The starting design is a 77-residue minibinder that lays an extended loop and two helices against the beta subunit of a Spirochaetia beta-galactosidase.

Target sequence: MLLDLLDNLEWYRLLHPKMQTVIDILDRSLPYEDAVGQHRVDNLSYQILTYMTDEQGVMQSAAERQLHVMLEGEELFSLQDDGQPLVVARFTVSSFVLVAKGEVYRHQQVLNTSCAVKKVVFRLPESEL

Starting design: RDPYRKPGPLPIGNDASLAEVAELILDVMIREPDKSRREIDHMFIAAYKFLDAIKDPATYARIERKIDAFEAEVARR

In silico complex, binder last:
Amino acid sequence: MLLDLLDNLEWYRLLHPKMQTVIDILDRSLPYEDAVGQHRVDNLSYQILTYMTDEQGVMQSAAERQLHVMLEGEELFSLQDDGQPLVVARFTVSSFVLVAKGEVYRHQQVLNTSCAVKKVVFRLPESEL
Amino acid sequence: RDPYRKPGPLPIGNDASLAEVAELILDVMIREPDKSRREIDHMFIAAYKFLDAIKDPATYARIERKIDAFEAEVARR
Repeated sequence: MLLDLLDNLEWYRLLHPKMQTVIDILDRSLPYEDAVGQHRVDNLSYQILTYMTDEQGVMQSAAERQLHVMLEGEELFSLQDDGQPLVVARFTVSSFVLVAKGEVYRHQQVLNTSCAVKKVVFRLPESEL
Repeated sequence: RDPYRKPGPLPIGNDASLAEVAELILDVMIREPDKSRREIDHMFIAAYKFLDAIKDPATYARIERKIDAFEAEVARR
């Protein structure tokens, strides 16, 4: 798991062959206009999510590498290991979170006060190259 | 390193993820050898930024040695 500023996303270009497509989609602001649900552009899959944060949040496992971008709101995002938070980050607008394949994370968790979140999750699998 | 480096927030992550990105930046320089000296200097600044965020001493030392060795190799060209 890694959190960095969106302004720094270009340093990650070679992490995946589709990373340039992710950058182009974000530069065109397409996820801001997209409906909630699944989308596909140039063999790149992404999902628009909306939810309310709460104290507990949601635990999930990454079946593939994922890039999360905050569109609206804020949440606490943490890498988990055996039920313990290893890395804890404040995930807000102007940042992204990279999750590695097989990592377990907690998201949808309140950062300050419960709020509505809109975010995009890009799927970046190794084998679709 | 760069005395004009602007202060900024380090990336937040586990050491494995930070090390992966630092090594990726070095791999870019290997795969794209026609970069200018200015571009190469900026890439080393970026690699050291990820190194500075690593907490585990063994991982830090491993990545530092890789960056330093590659920088010395580039300087001999």

All structures and binding effects described here are computed, and none has been measured.

The binder's loop follows the target's N-terminal strand, with backbone hydrogen bonds from I12 to target L3 and from N14 to target M1. Helix 1 covers a hydrophobic patch formed by target L2, Y12, L14 and L15, while helix 2 reaches target W11. Each mutant is built on the running best and compared with it, beginning with this design.

## Mutant 1: K6R/K49R

Binder K6, in the loop, has no lasting target contact, and K49, in helix 2, grazes target N8. What happens when both become arginine?

Prediction: The pair is predicted to strengthen binding and becomes the running best. R49 forms a salt bridge with target D4, R6 stays free, and binder E20 meets target L15. The salt bridge is a plausible cause, although neither mutation is tested alone.

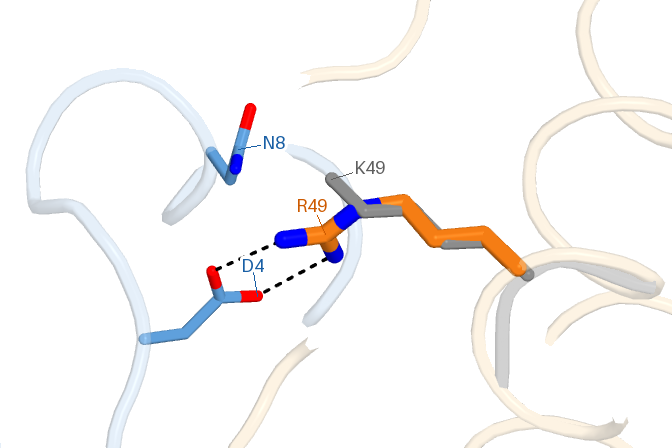
K49R beside target D4 and N8, with the old side chain gray, the new one orange and target residues blue. Dashes in these pictures mark polar contacts in a single prediction; only those that persist from model to model count as bonds in the text.

## Mutant 2: F50T

Binder F50, in helix 2, rests against target L2 and Y12. How does a small, polar threonine compare?

Prediction: F50T is a better predicted binder and is carried forward. T50 only brushes those residues, and the binder shifts. R6 reaches target W11 and S17 hydrogen-bonds to target E103, while E20 loses its salt bridge to target R65. Removing the ring may let the whole binder settle more favorably.

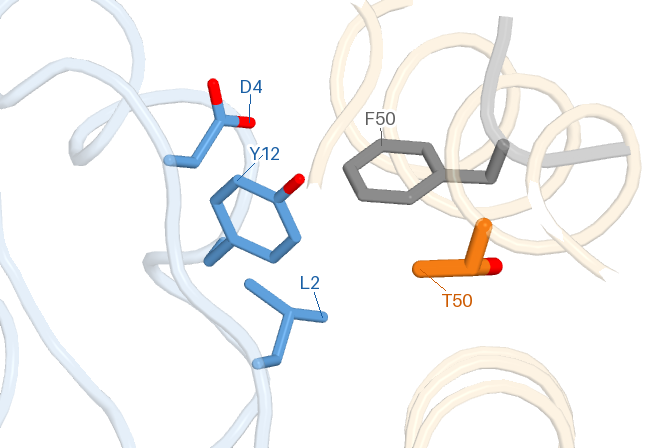
F50T with target L2, D4 and Y12.

## Mutant 3: P11F

In the binder's loop, P11 sits on target L2 and D4. What does phenylalanine do here?

Prediction: P11F is far inferior by the score and is dropped. No reliable pose emerges, so its contacts cannot be read. Proline restricts the backbone and may hold the loop in a shape that fits the target strand.

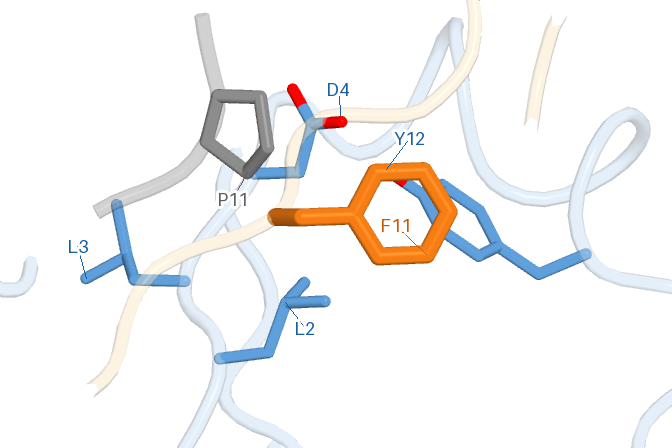
P11F laid onto the earlier design's pose, with target L2, L3, D4 and Y12.

## Mutant 4: R6P

Binder R6 now lies against target W11. What follows from putting proline at this loop position?

Prediction: Predicted binding is about the same, and R6 stays. P6 also touches target W11, which suggests that this contact does not require arginine. Binder E39 gains a salt bridge to target R13 and I25 meets target L15, without a net benefit.

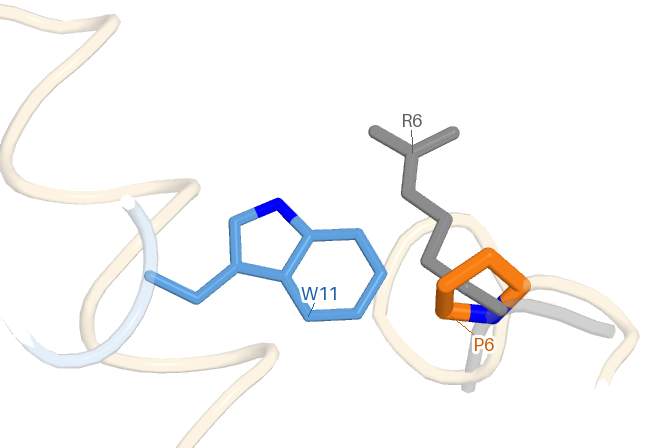
R6P next to target W11.

## Mutant 5: E39R

Binder E39, in helix 2, is just within reach of target R13 and L14. What does reversing its charge do?

Prediction: The reversal is predicted to weaken binding and is not kept. R39 places a positive charge near target R13, so repulsion is the likely cost, even though binder E20 regains its salt bridge to target R65.

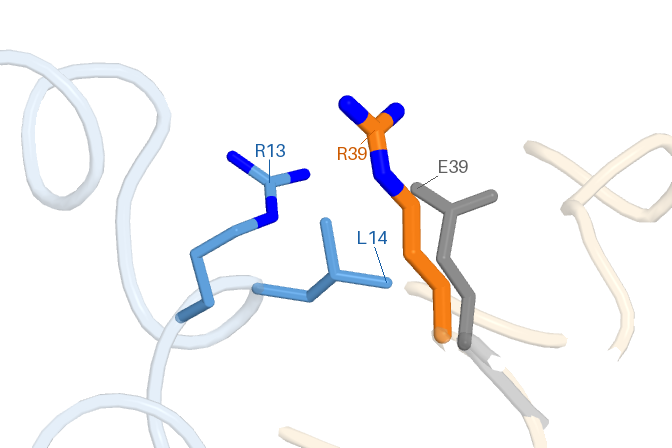
E39R with target R13 and L14.

## Mutant 6: K35R

Binder K35, in the loop between the helices, leans on target L14. Does a swap to arginine matter?

Prediction: K35R is a poorer predicted binder, so lysine remains. R35 still touches target L14 but brings its charge close to target R13, and binder R38 loses a salt bridge to target E10. Either electrostatic change could contribute.

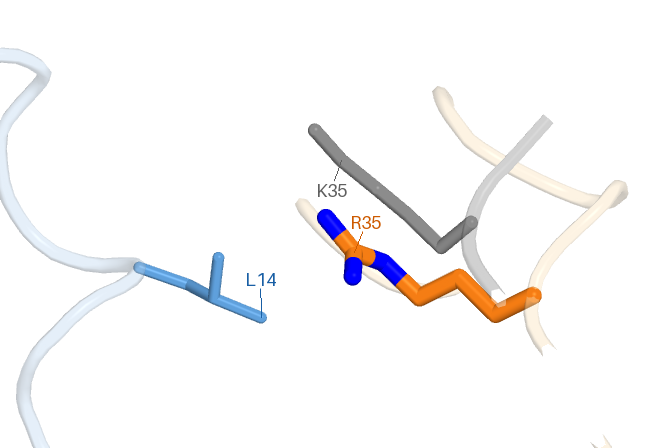
K35R beside target L14.

## Mutant 7: N14R

The binder's loop residue N14 hydrogen-bonds to the backbone of target M1 and contacts target L79. How does arginine fare in its place?

Prediction: N14R is predicted to weaken binding greatly and is set aside. The arginine keeps the contact with target L79 but loses the hydrogen bond. It is probably too long to put a polar group where asparagine does.

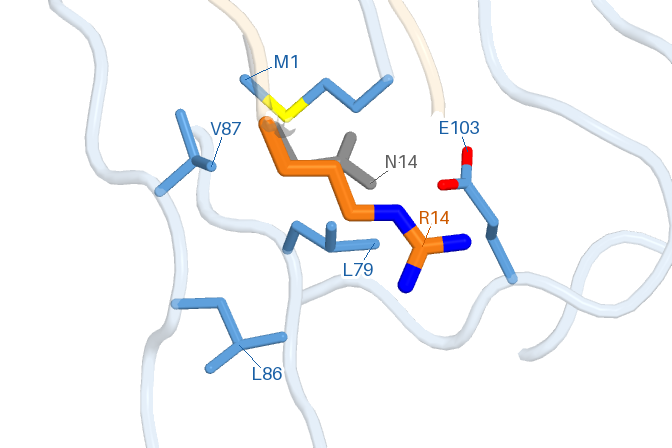
N14R among target M1, L79, L86, V87 and E103.

## Mutant 8: K35L

What if binder K35, which touches target L14, becomes an uncharged leucine?

Prediction: The two are about level by the score, and the running best stands. L35 keeps the contact with target L14, and binder E39 gains a salt bridge to target R13. The contact seems to need only a hydrocarbon surface, which both lysine and leucine offer.

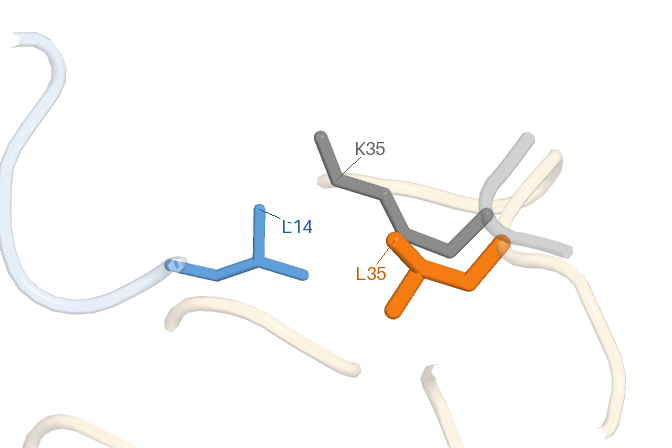
K35L beside target L14.

## Mutant 9: M43A

From helix 2, binder M43 presses against target L14. What is the effect of trimming it to alanine?

Prediction: M43A is superior by the score and becomes the running best. A43 only skims target W11, but binder I25 now contacts target Y12 and L14. The smaller side chain may leave room for helix 1 to close onto the hydrophobic patch.

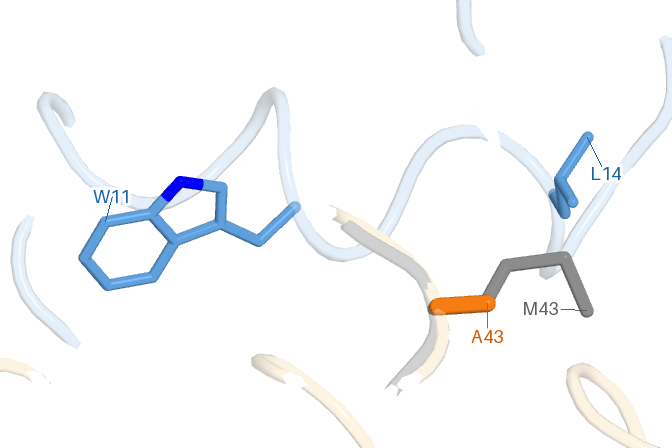
M43A with target W11 and L14.

## Mutant 10: I12M/L24I

Binder I12 lies against target L3 and pairs with its backbone, while L24, in helix 1, touches target L15. What do two hydrophobic swaps change?

Prediction: Predicted binding hardly moves, and neither mutation is kept. M12 preserves the backbone hydrogen bond while its side chain meets target V87 and A89, and I24 still touches target L15. Both sites appear to tolerate a change of hydrophobic shape.

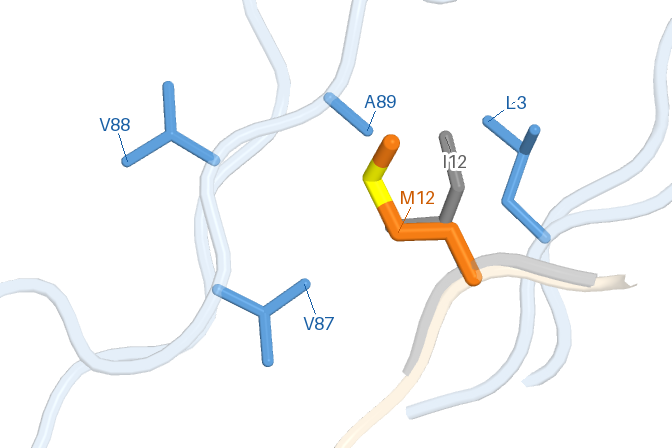
I12M with target L3, V87, V88 and A89.

## Mutant 11: I25W/A43F

Binder I25, in helix 1, nestles among target Y12, L14 and L15, and A43 lies at the edge of target W11. How do aromatic rings at both positions fare?

Prediction: This is a much poorer predicted binder and is discarded. W25 loses target L14, F43 finds no stable partner, and binder V21 leaves target Y12 and L15. The added bulk probably pushes the helices off the patch, though the two mutations cannot be separated.

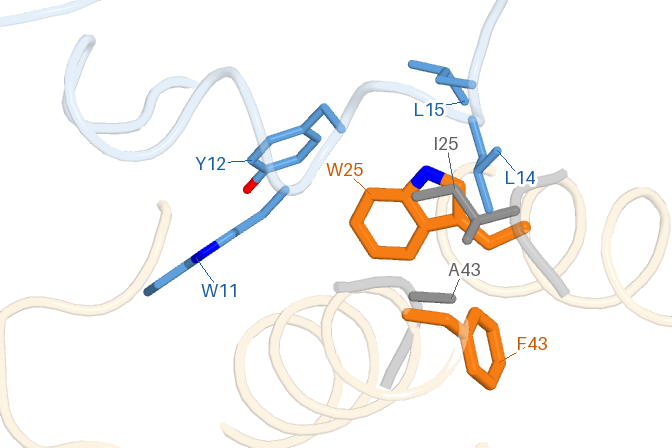
I25W/A43F with target W11, Y12, L14 and L15.

## Mutant 12: P11Y/I45Y

Binder P11 contacts target L2 and D4, and I45, in helix 2, contacts target W11. What if both become tyrosine?

Prediction: By the score, the pair is far inferior, and it is dropped. Y45 still meets target W11, but Y11 makes only glancing contact with target M1, L2 and L3, and binder I12 no longer rests on target L3. Given P11F, losing the proline is the likelier cause.

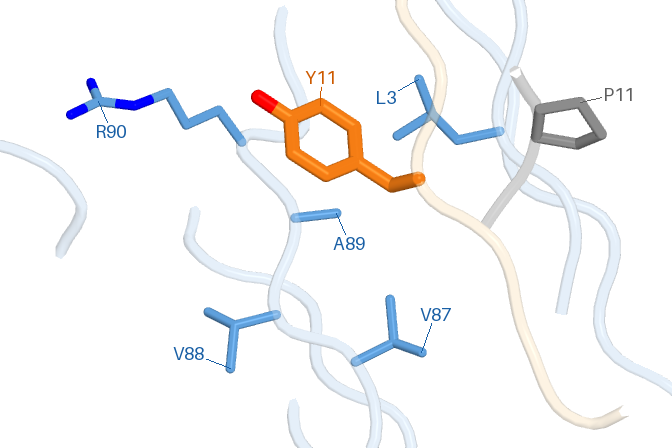
P11Y, with the old binder laid onto the new pose, near target L3, V87, V88, A89 and R90.

## Mutant 13: R6Q/K35L

Binder R6 touches target W11, and K35 touches target L14. What comes of removing both positive charges?

Prediction: The mutant is a comparable predicted binder and is not adopted. Q6 and L35 keep the same partners, so neither charge seems essential. Binder I25 and M29 lose some contact with the hydrophobic patch at no evident cost.

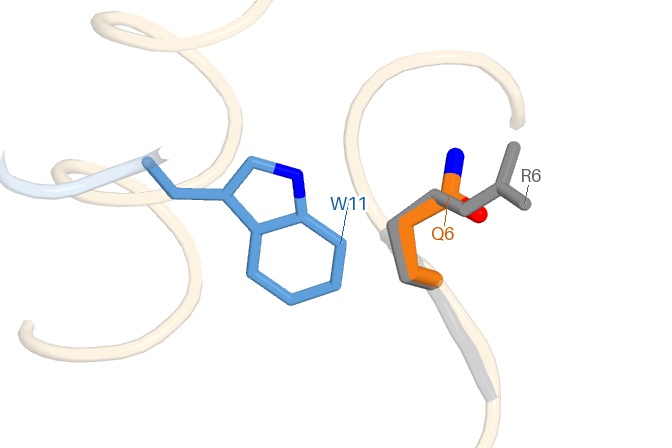
R6Q next to target W11.

## Mutant 14: P3Q

P3, near the binder's N-terminus, makes no consistent contact with the target. Does glutamine make a difference?

Prediction: Binding is predicted to stay much the same, and P3 is retained. Q3 also stays clear of the target, as expected for a position outside the interface.

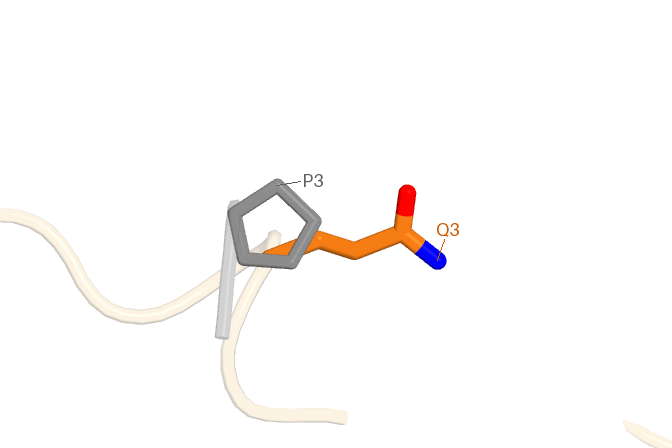
P3Q, with no target residue close enough to draw.

## Mutant 15: I25V/A46W

Binder I25 contacts target Y12, L14 and L15, while A46, in helix 2, faces target W11 and Y12. What happens when the first shrinks and the second grows?

Prediction: Together they are predicted to weaken binding, so neither is kept. V25 loses target Y12. W46 retains its partners, but binder R6 leaves target W11 and K35 leaves target L14. Shorter reach at 25, crowding at 46, or both may be responsible.

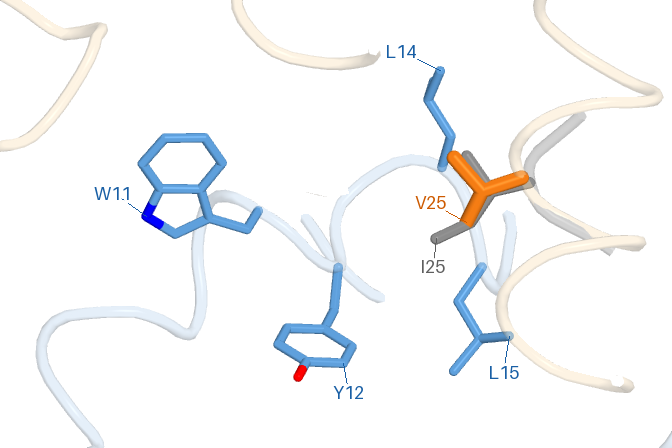
I25V with target W11, Y12, L14 and L15.

## Mutant 16: R6Q/V28A

Binder R6 rests on target W11, and V28, in helix 1, on target L14. How do two shorter side chains compare?

Prediction: There is little to choose between the designs by the score, and the running best is unchanged. Q6 and A28 both hold their contacts, suggesting that valine's extra bulk adds little here.

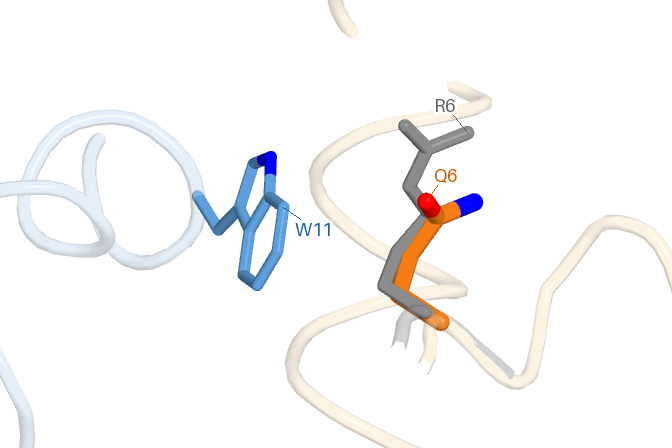
R6Q beside target W11.

## Mutant 17: N14G/I45R

Binder N14 bonds to the backbone of target M1 and touches target L79, while I45 lies on target W11. What do glycine and arginine bring?

Prediction: The result is a poorer predicted binder and is set aside. G14 makes a backbone hydrogen bond with target M1 but has no side chain for target L79. R45 stays on target W11, while binder P9 leaves target L5. A looser loop may be the cause, although I45R could share the cost.

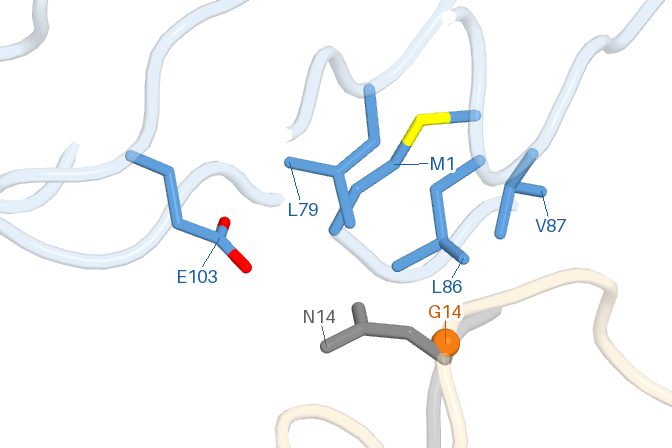
N14G among target M1, L79, L86, V87 and E103.

## Mutant 18: P11N

How does a small, polar asparagine compare with binder P11 against target L2 and D4?

Prediction: P11N is inferior by the score, and proline stays. N11 keeps target D4 but loses target L2, and binder I12 stops resting on target L3. Since small and large replacements both lose ground, proline's shape and rigidity probably matter beyond size alone.

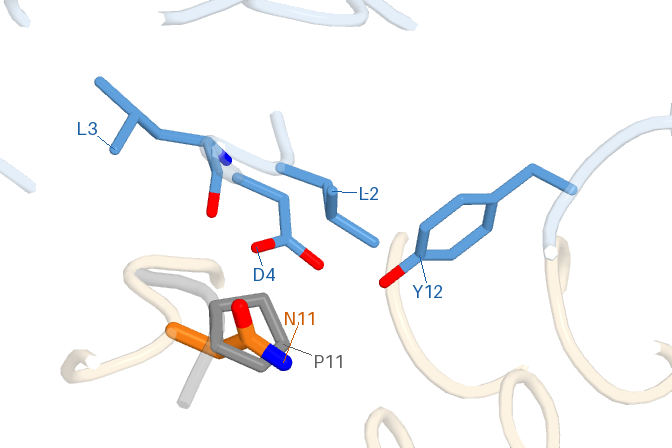
P11N with target L2, L3, D4 and Y12.

## Mutant 19: L18Y

Binder L18, in helix 1, touches target L2. What does tyrosine do there?

Prediction: L18Y leaves predicted binding about unchanged and is not carried forward. Y18 also meets target L2, so the site seems to have room for a ring without gaining from it.

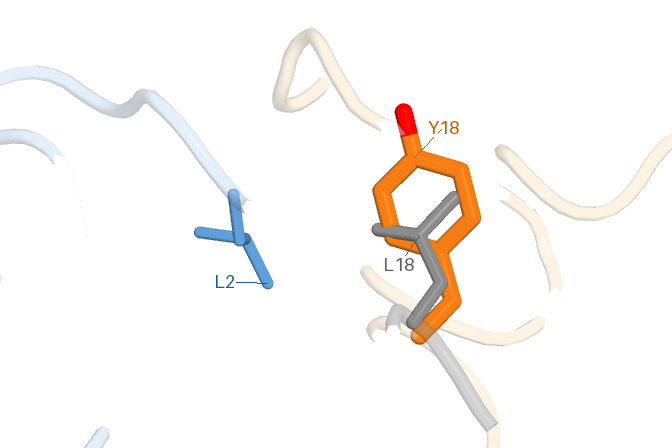
L18Y beside target L2.

## What this target wants

The best design overall is mutant 9, which carries K6R/M43A/K49R/F50T and is a far better predicted binder than the starting design.

Final sequence: RDPYRRPGPLPIGNDASLAEVAELILDVMIREPDKSRREIDHAFIAAYRTLDAIKDPATYARIERKIDAFEAEVARR

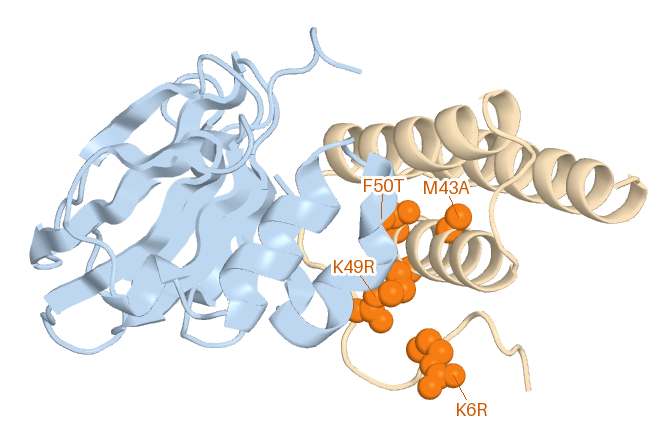
The final complex, with the target pale blue, the binder pale orange and side chains that differ from the start as orange spheres.

Along the target's N-terminal strand, the predictions favor a well-shaped binder loop. That means proline at 11, a hydrophobic residue at 12 whose backbone pairs with target L3, and asparagine at 14 to reach target M1 and L79. Every mutant that replaces binder P11 or N14 is a poorer predicted binder.

Over target Y12, L14 and L15, they favor medium-sized aliphatic side chains such as binder V21, L24 and I25. Binder I45 and A46 cover target W11, and arginine at 49 can pair with target D4. Small residues are preferred at binder 43 and 50, apparently because they let other contacts form. Binder positions 3, 6, 18 and 28 tolerate the replacements tried.

The predictions argue against arginine at binder 35 or 39, where its charge approaches target R13. They also suggest caution with large aromatics at binder 25, 43 and 46, although that evidence comes only from paired mutations.